# Fitting a minibinder to a DprA-like protein

How do you hold a surface that is both greasy and charged? On our target, DprA-like DNA processing chain A from Herpetosiphon, hydrophobic side chains on helices and strands lie among arginines. A partner must cover the former without leaving charges buried and unpaired.

Every structure and binding effect here is computed, not measured.

Here is the target: MQPETMDRVRVVIAGAVRWTDAGAIQRTLAEFPSTTIVFHGDSPGCDRLAGQVANAMGLTVVPMKKSRADALQYPGEAWKGLNARMLACGADYVLIFHPNIEASHGSKHLAEQAQAAAIPVQIITGTVPVESRSEA

And here is our 92-residue starting binder: MKLKKVFKFLKKNSPFRKKHPEFFKKYEKPIEEFILKQGASSLLDEDFSEKLYEKFVKKYPELDKKEKKILKIYIFEVADWYIPFQNHDILQ

Each step mutates the binder and compares the result with the parent, the best design so far.

## Phe16→Arg and Pro84→Tyr

We try Phe16→Arg with Pro84→Tyr, and modelled binding drops sharply. In the parent, Phe16 rests against the target's Gln73, while Pro84 grazes its Val62 and Pro63. The variant has no reliable pose, so we cannot tell whether the new charge or the bulky ring is responsible.

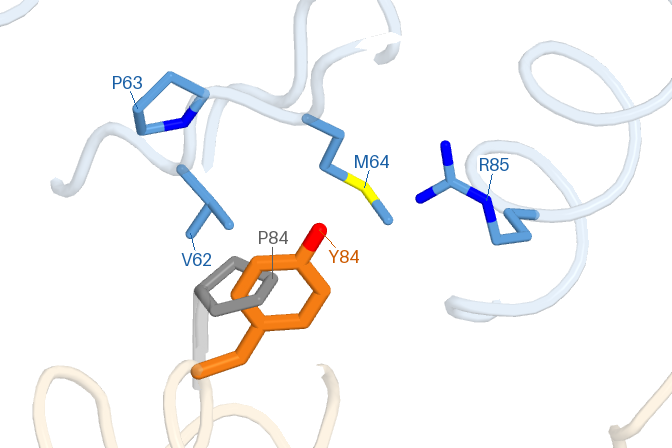
Pro84→Tyr beside target Val62, Pro63, Met64 and Arg85, with the old side chain gray, the new one orange and target residues blue. Throughout, dashed lines are the polar contacts of just the one model drawn; the text goes by what most predictions agree on, which may be fewer bonds.

## Phe76→Lys and Ile90→Leu

With Phe76→Lys and Ile90→Leu, estimated affinity is far below the parent's. Phe76 normally covers the target's Arg68 and Ala69; Ile90 contacts its Ile37 and Phe39 and makes a backbone hydrogen bond to its Arg10. No dependable pose emerges. Lysine beside arginine could be repulsive, though leucine's different branching may also matter.

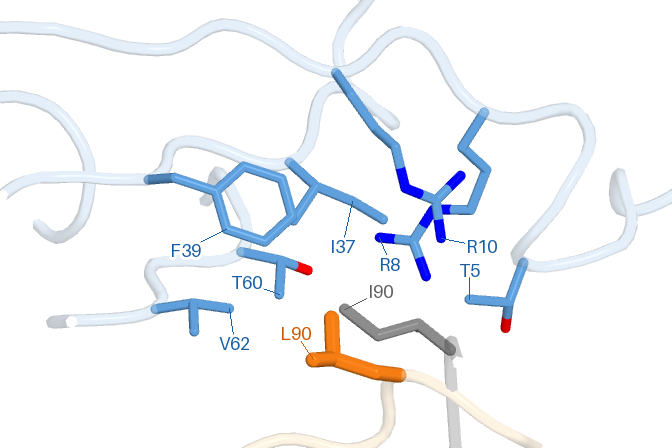
Ile90→Leu near target Arg10, Ile37, Phe39 and Val62.

## Phe16→Leu and Pro84→Leu

When we apply Phe16→Leu and Pro84→Leu, predicted binding strengthens greatly. Leu16 keeps the contact with target Gln73, and Leu84 reaches target Met64, plausibly a good hydrophobic match. The gain comes even though binder Trp81 leaves that methionine and binder Asp80 loses its salt bridge to target Arg85. Both leucines go forward in the new parent, their separate contributions unknown.

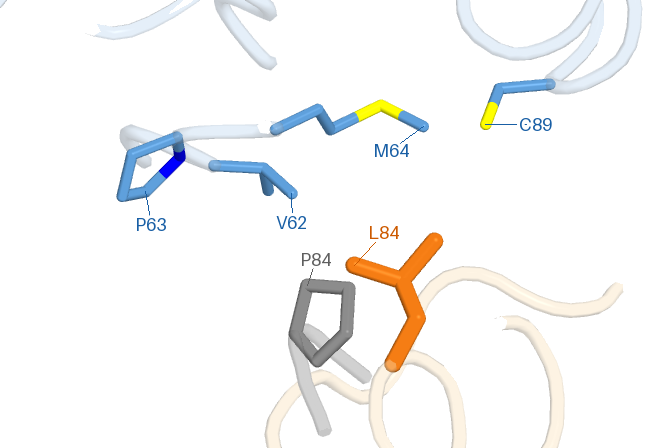
Pro84→Leu among target Val62, Pro63, Met64 and Cys89.

## Phe9→His and His88→Tyr

In the Phe9→His, His88→Tyr variant, computed recognition of the target is essentially intact. His9 lies against target Ala88 as phenylalanine did, and Tyr88 keeps target Val62 while adding Pro63. One ring seems able to replace another, but we keep the parent.

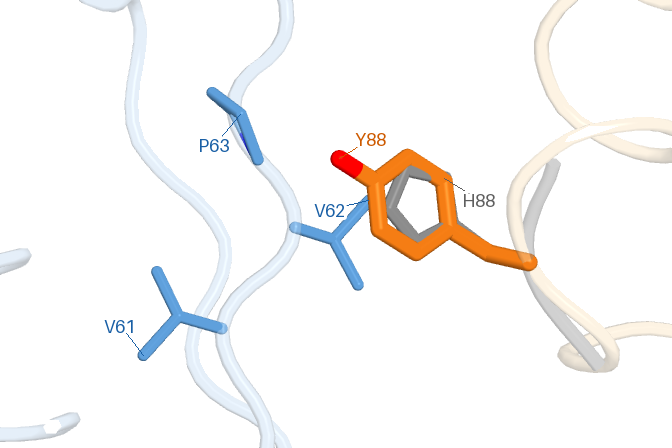
His88→Tyr alongside target Val61, Val62 and Pro63.

## Glu46→Lys and Asp80→Val

We try Glu46→Lys with Asp80→Val; binding falls steeply, according to the model. The parent's Glu46 brushes target Arg68, and its Asp80 hydrogen-bonds to target Ser67. The variant cannot be placed confidently. Lysine might repel the arginine, and valine's side chain cannot make that hydrogen bond.

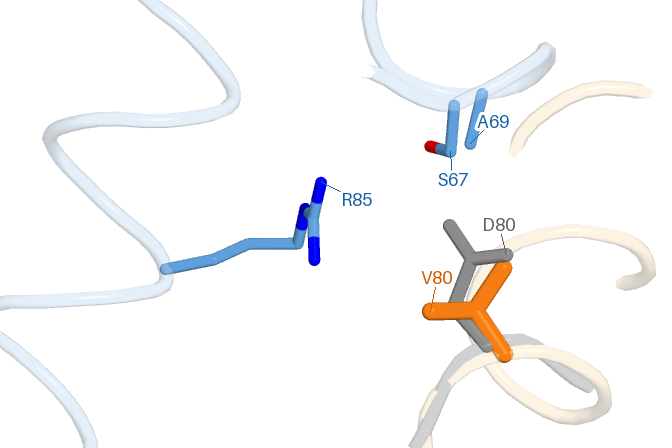
Asp80→Val, laid onto the parent's pose, near target Ser67, Ala69 and Arg85.

## Leu16→Tyr and His88→Leu

For Leu16→Tyr with His88→Leu, estimated affinity is much lower than the parent's. Tyr16 still meets target Gln73, but Leu88 only skims target Val62, which histidine lay against. Perhaps a flat ring fits better at 88, though these small contact changes hardly explain the loss.

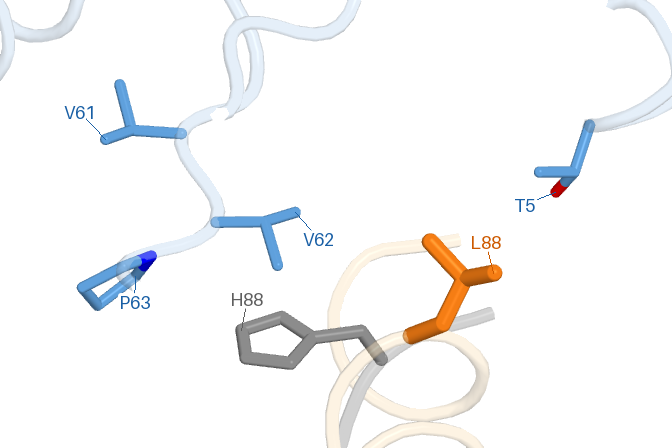
His88→Leu near target Thr5, Val61, Val62 and Pro63.

## Phe76→Trp and Asp80→Trp

Apply Phe76→Trp and Asp80→Trp, and the modelled interaction weakens drastically. Phe76 had fitted against the target's Arg68, Ala69 and Leu72, with Asp80 bonded to its Ser67. Now the pose is uncertain. Two tryptophans a helical turn apart may simply be too bulky.

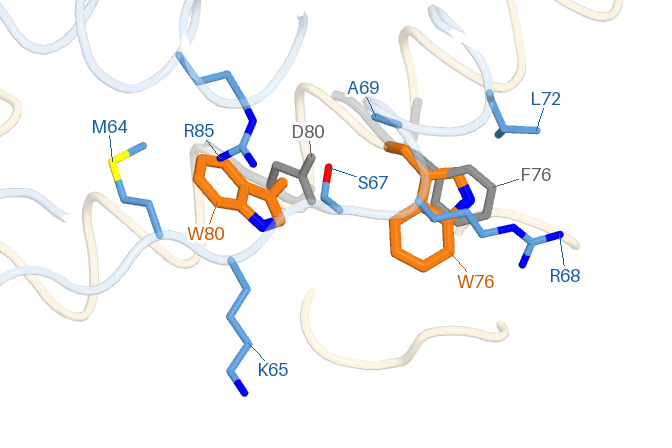
Phe76→Trp and Asp80→Trp, laid onto the parent's pose, near target Ser67, Arg68, Ala69, Leu72 and Arg85.

## Phe76→Arg and His88→Glu

In the Phe76→Arg, His88→Glu variant, predicted recognition is far poorer. The binder docks differently: Arg76 leaves the target's Arg68, Ala69 and Leu72 for its Gly76 and a hydrogen bond to its His105. Glu88 trades target Val62 for a salt bridge with Arg68. The new polar contacts apparently cannot replace the original packing.

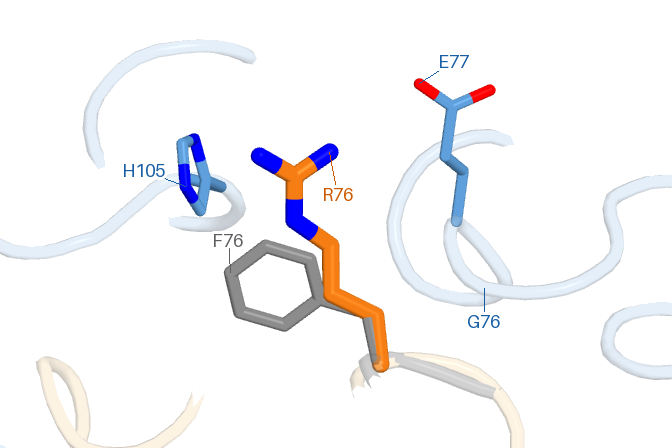
Phe76→Arg, with the old binder laid onto the new pose, near target Gly76, Glu77 and His105.

## Glu50→Ile and Lys72→Glu

We try Glu50→Ile with Lys72→Glu, and modelled binding holds steady. Ile50 gives up the salt bridge to target Arg68. Glu72, replacing a lysine uncomfortably near that arginine, forms a new bridge to it and also touches target Leu72. The effects may cancel, and the parent stays.

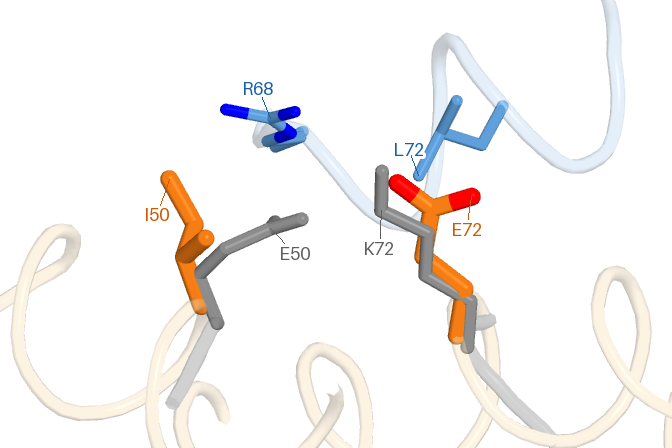
Glu50→Ile and Lys72→Glu beside target Arg68 and Leu72.

## Lys2→Leu and Asp64→Asn

The Lys2→Leu, Asp64→Asn variant has a higher estimated affinity than the parent. Position 2 lies in the first helix and position 64 in a loop, and neither touches the target consistently, before or after. The contacts offer no explanation. We carry both mutations forward.

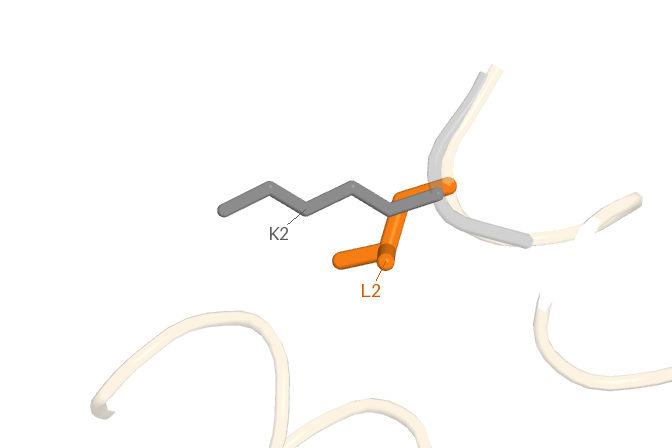
Lys2→Leu, with no target residue close enough to draw.

## Glu77→Ile and Trp81→Pro

With Glu77→Ile and Trp81→Pro, the interaction is expected to weaken severely. Glu77 only grazes target Ala69, but Trp81 spans the target's Arg85, Ala88 and Cys89. No trustworthy pose remains. Proline is the likelier cause, since it removes a broad ring and tends to break helices.

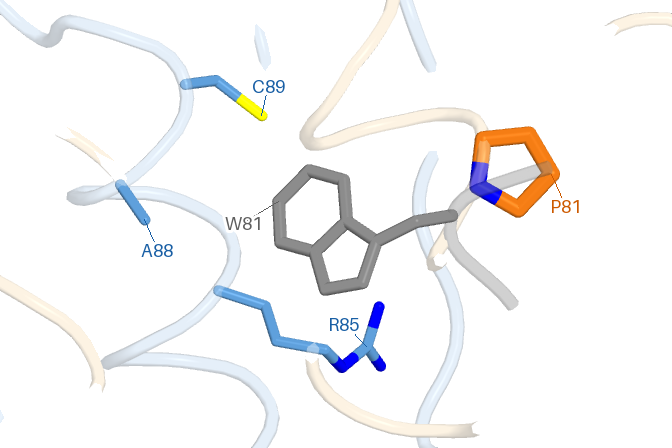
Trp81→Pro facing target Arg85, Ala88 and Cys89.

## Glu46→Asp and Asp80→Asn

In the Glu46→Asp, Asp80→Asn variant, computed recognition is much poorer. The parent's Glu46 lies along target Arg68 and its Asp80 bonds to target Ser67; the variant finds no convincing pose. Both mutations look conservative, yet one shortens an acid's reach and the other removes a charge.

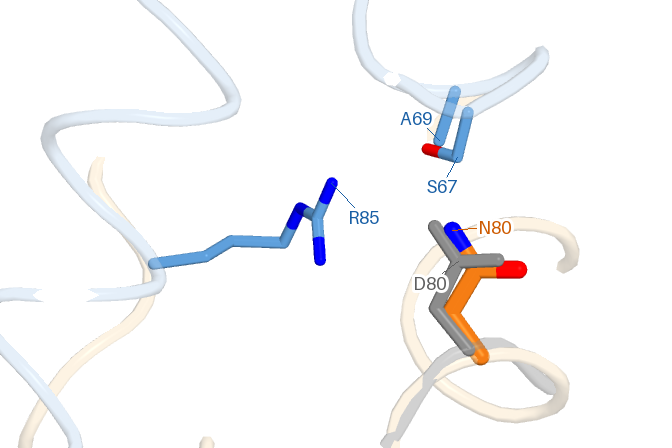
Asp80→Asn, laid onto the parent's pose, near target Ser67, Ala69 and Arg85.

## Phe9→Tyr and Lys69→Met

We try Phe9→Tyr with Lys69→Met, and predicted binding drops heavily. Tyr9 swaps packing against target Ala88 for a hydrogen bond to its backbone, while Met69, like the lysine, skims target Leu72. Farther off, binder Ile90 loses the target's Arg10, Phe39 and Val62, and binder Leu91 takes over Phe39. That slippage of the tail may be the cost.

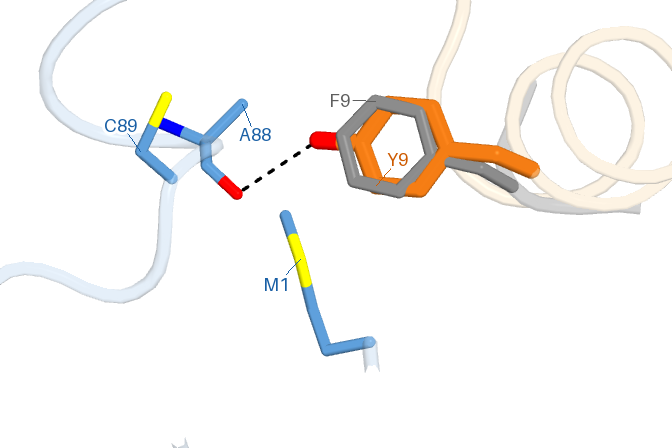
Phe9→Tyr near target Met1, Ala88 and Cys89.

## Asn13→His and Glu46→Asp

For Asn13→His with Glu46→Asp, estimated affinity is close to the parent's, which we retain. His13 sits more fully against target Ala88, while Asp46 pulls back from target Arg68. Since Asp46 is tolerated here, suspicion for the earlier loss shifts to Asp80→Asn, unless histidine is compensating.

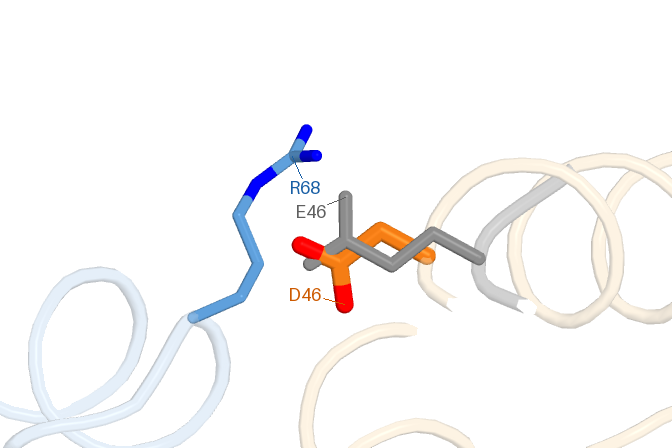
Glu46→Asp beside target Arg68.

## Phe9→Tyr and Gln92→Asp

Apply Phe9→Tyr and Gln92→Asp, and binding should weaken, the model says. Tyr9 again bonds to the backbone of target Ala88. Asp92, where glutamine leaned on target Arg10, forms salt bridges with the target's Arg8 and Arg10 but approaches its negative Asp7. Meanwhile, binder Leu16 loses target Gln73, and binder Ile90 loses target Val62. Both Tyr9 variants disturb Ile90, hinting that the hydroxyl shifts the fit.

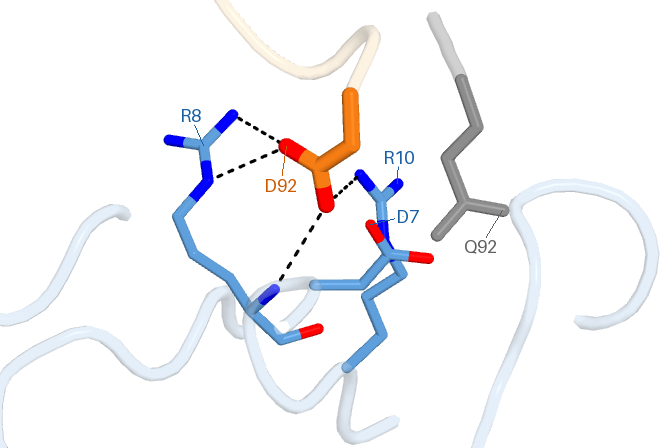
Gln92→Asp near target Asp7, Arg8 and Arg10.

## Phe76→Arg and His88→Glu on the current parent

With Phe76→Arg and His88→Glu on this parent, modelled recognition is again far poorer. The pose changes: Arg76 abandons the target's Arg68 and Ala69 for its Gly76, and Glu88 leaves its Val62 to pair with Arg68. The repeat suggests that at least one of these rings helps hold the binder in place.

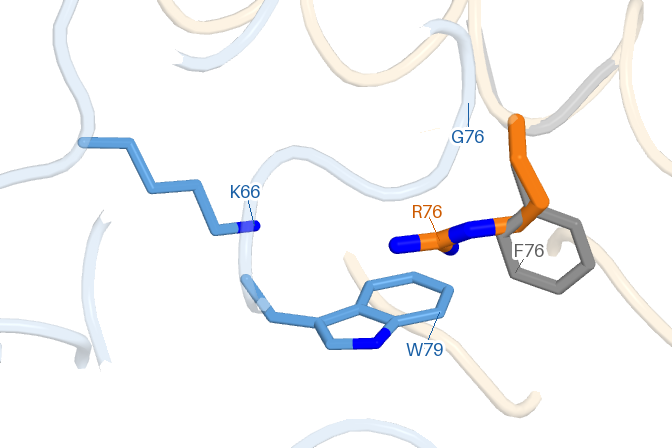
Phe76→Arg, with the old binder laid onto the new pose, near target Lys66, Gly76 and Trp79.

## Glu77→Met and Ile90→Asp

We try Glu77→Met with Ile90→Asp, and computed binding declines. Met77 only brushes the target's Ala69 and Gln73. Asp90 leaves the target's Arg10, Ile37, Phe39 and Val62 for its Thr5 and a salt bridge with its Arg8. Binder Leu91 partly fills the vacancy, but binder Leu16 and Gln92 lose their contacts. A charge seems poorly suited to this hydrophobic patch.

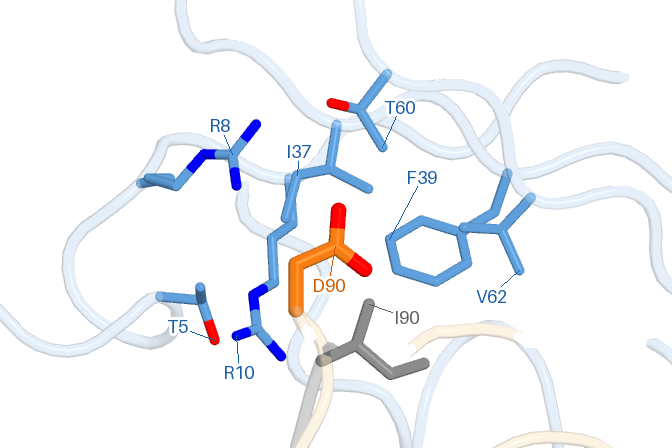
Ile90→Asp near target Thr5, Arg8, Arg10, Ile37, Phe39 and Val62.

## What this target wants

The best design carries Lys2→Leu, Phe16→Leu, Asp64→Asn and Pro84→Leu. It has a confidently modelled interface and is predicted to bind far better than the start.

Its sequence is: MLLKKVFKFLKKNSPLRKKHPEFFKKYEKPIEEFILKQGASSLLDEDFSEKLYEKFVKKYPELNKKEKKILKIYIFEVADWYILFQNHDILQ

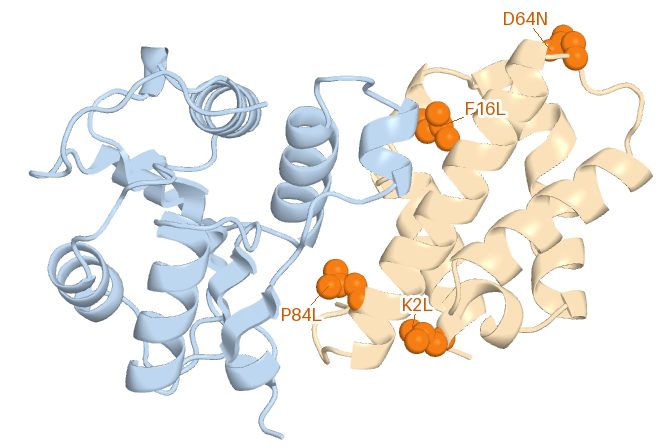
The final complex, with the target pale blue, the binder pale orange and side chains that differ from the start as orange spheres.

Because mutations came in pairs, preferences at single positions remain inferences. The predictions favor a largely hydrophobic face on the binder's sixth helix: Ile73 against target Leu72 and Gln73, Phe76 over target Arg68 and Ala69, Trp81 across target Arg85, Ala88 and Cys89, and Leu84 on target Met64. Beyond that helix, they favor a ring at 88 against target Val62, and Ile90 on the strands, its backbone bonded to target Arg10. Earlier in the binder, leucine suits position 16, and phenylalanine or histidine suits position 9.

Among polar contacts, they favor keeping Asp80 at target Ser67 and an acid, at 50 or 72, paired with target Arg68. They disfavor positive charge at 76, proline at 81, tyrosine at 9, and giving up packing at 88 or 90 to gain a salt bridge.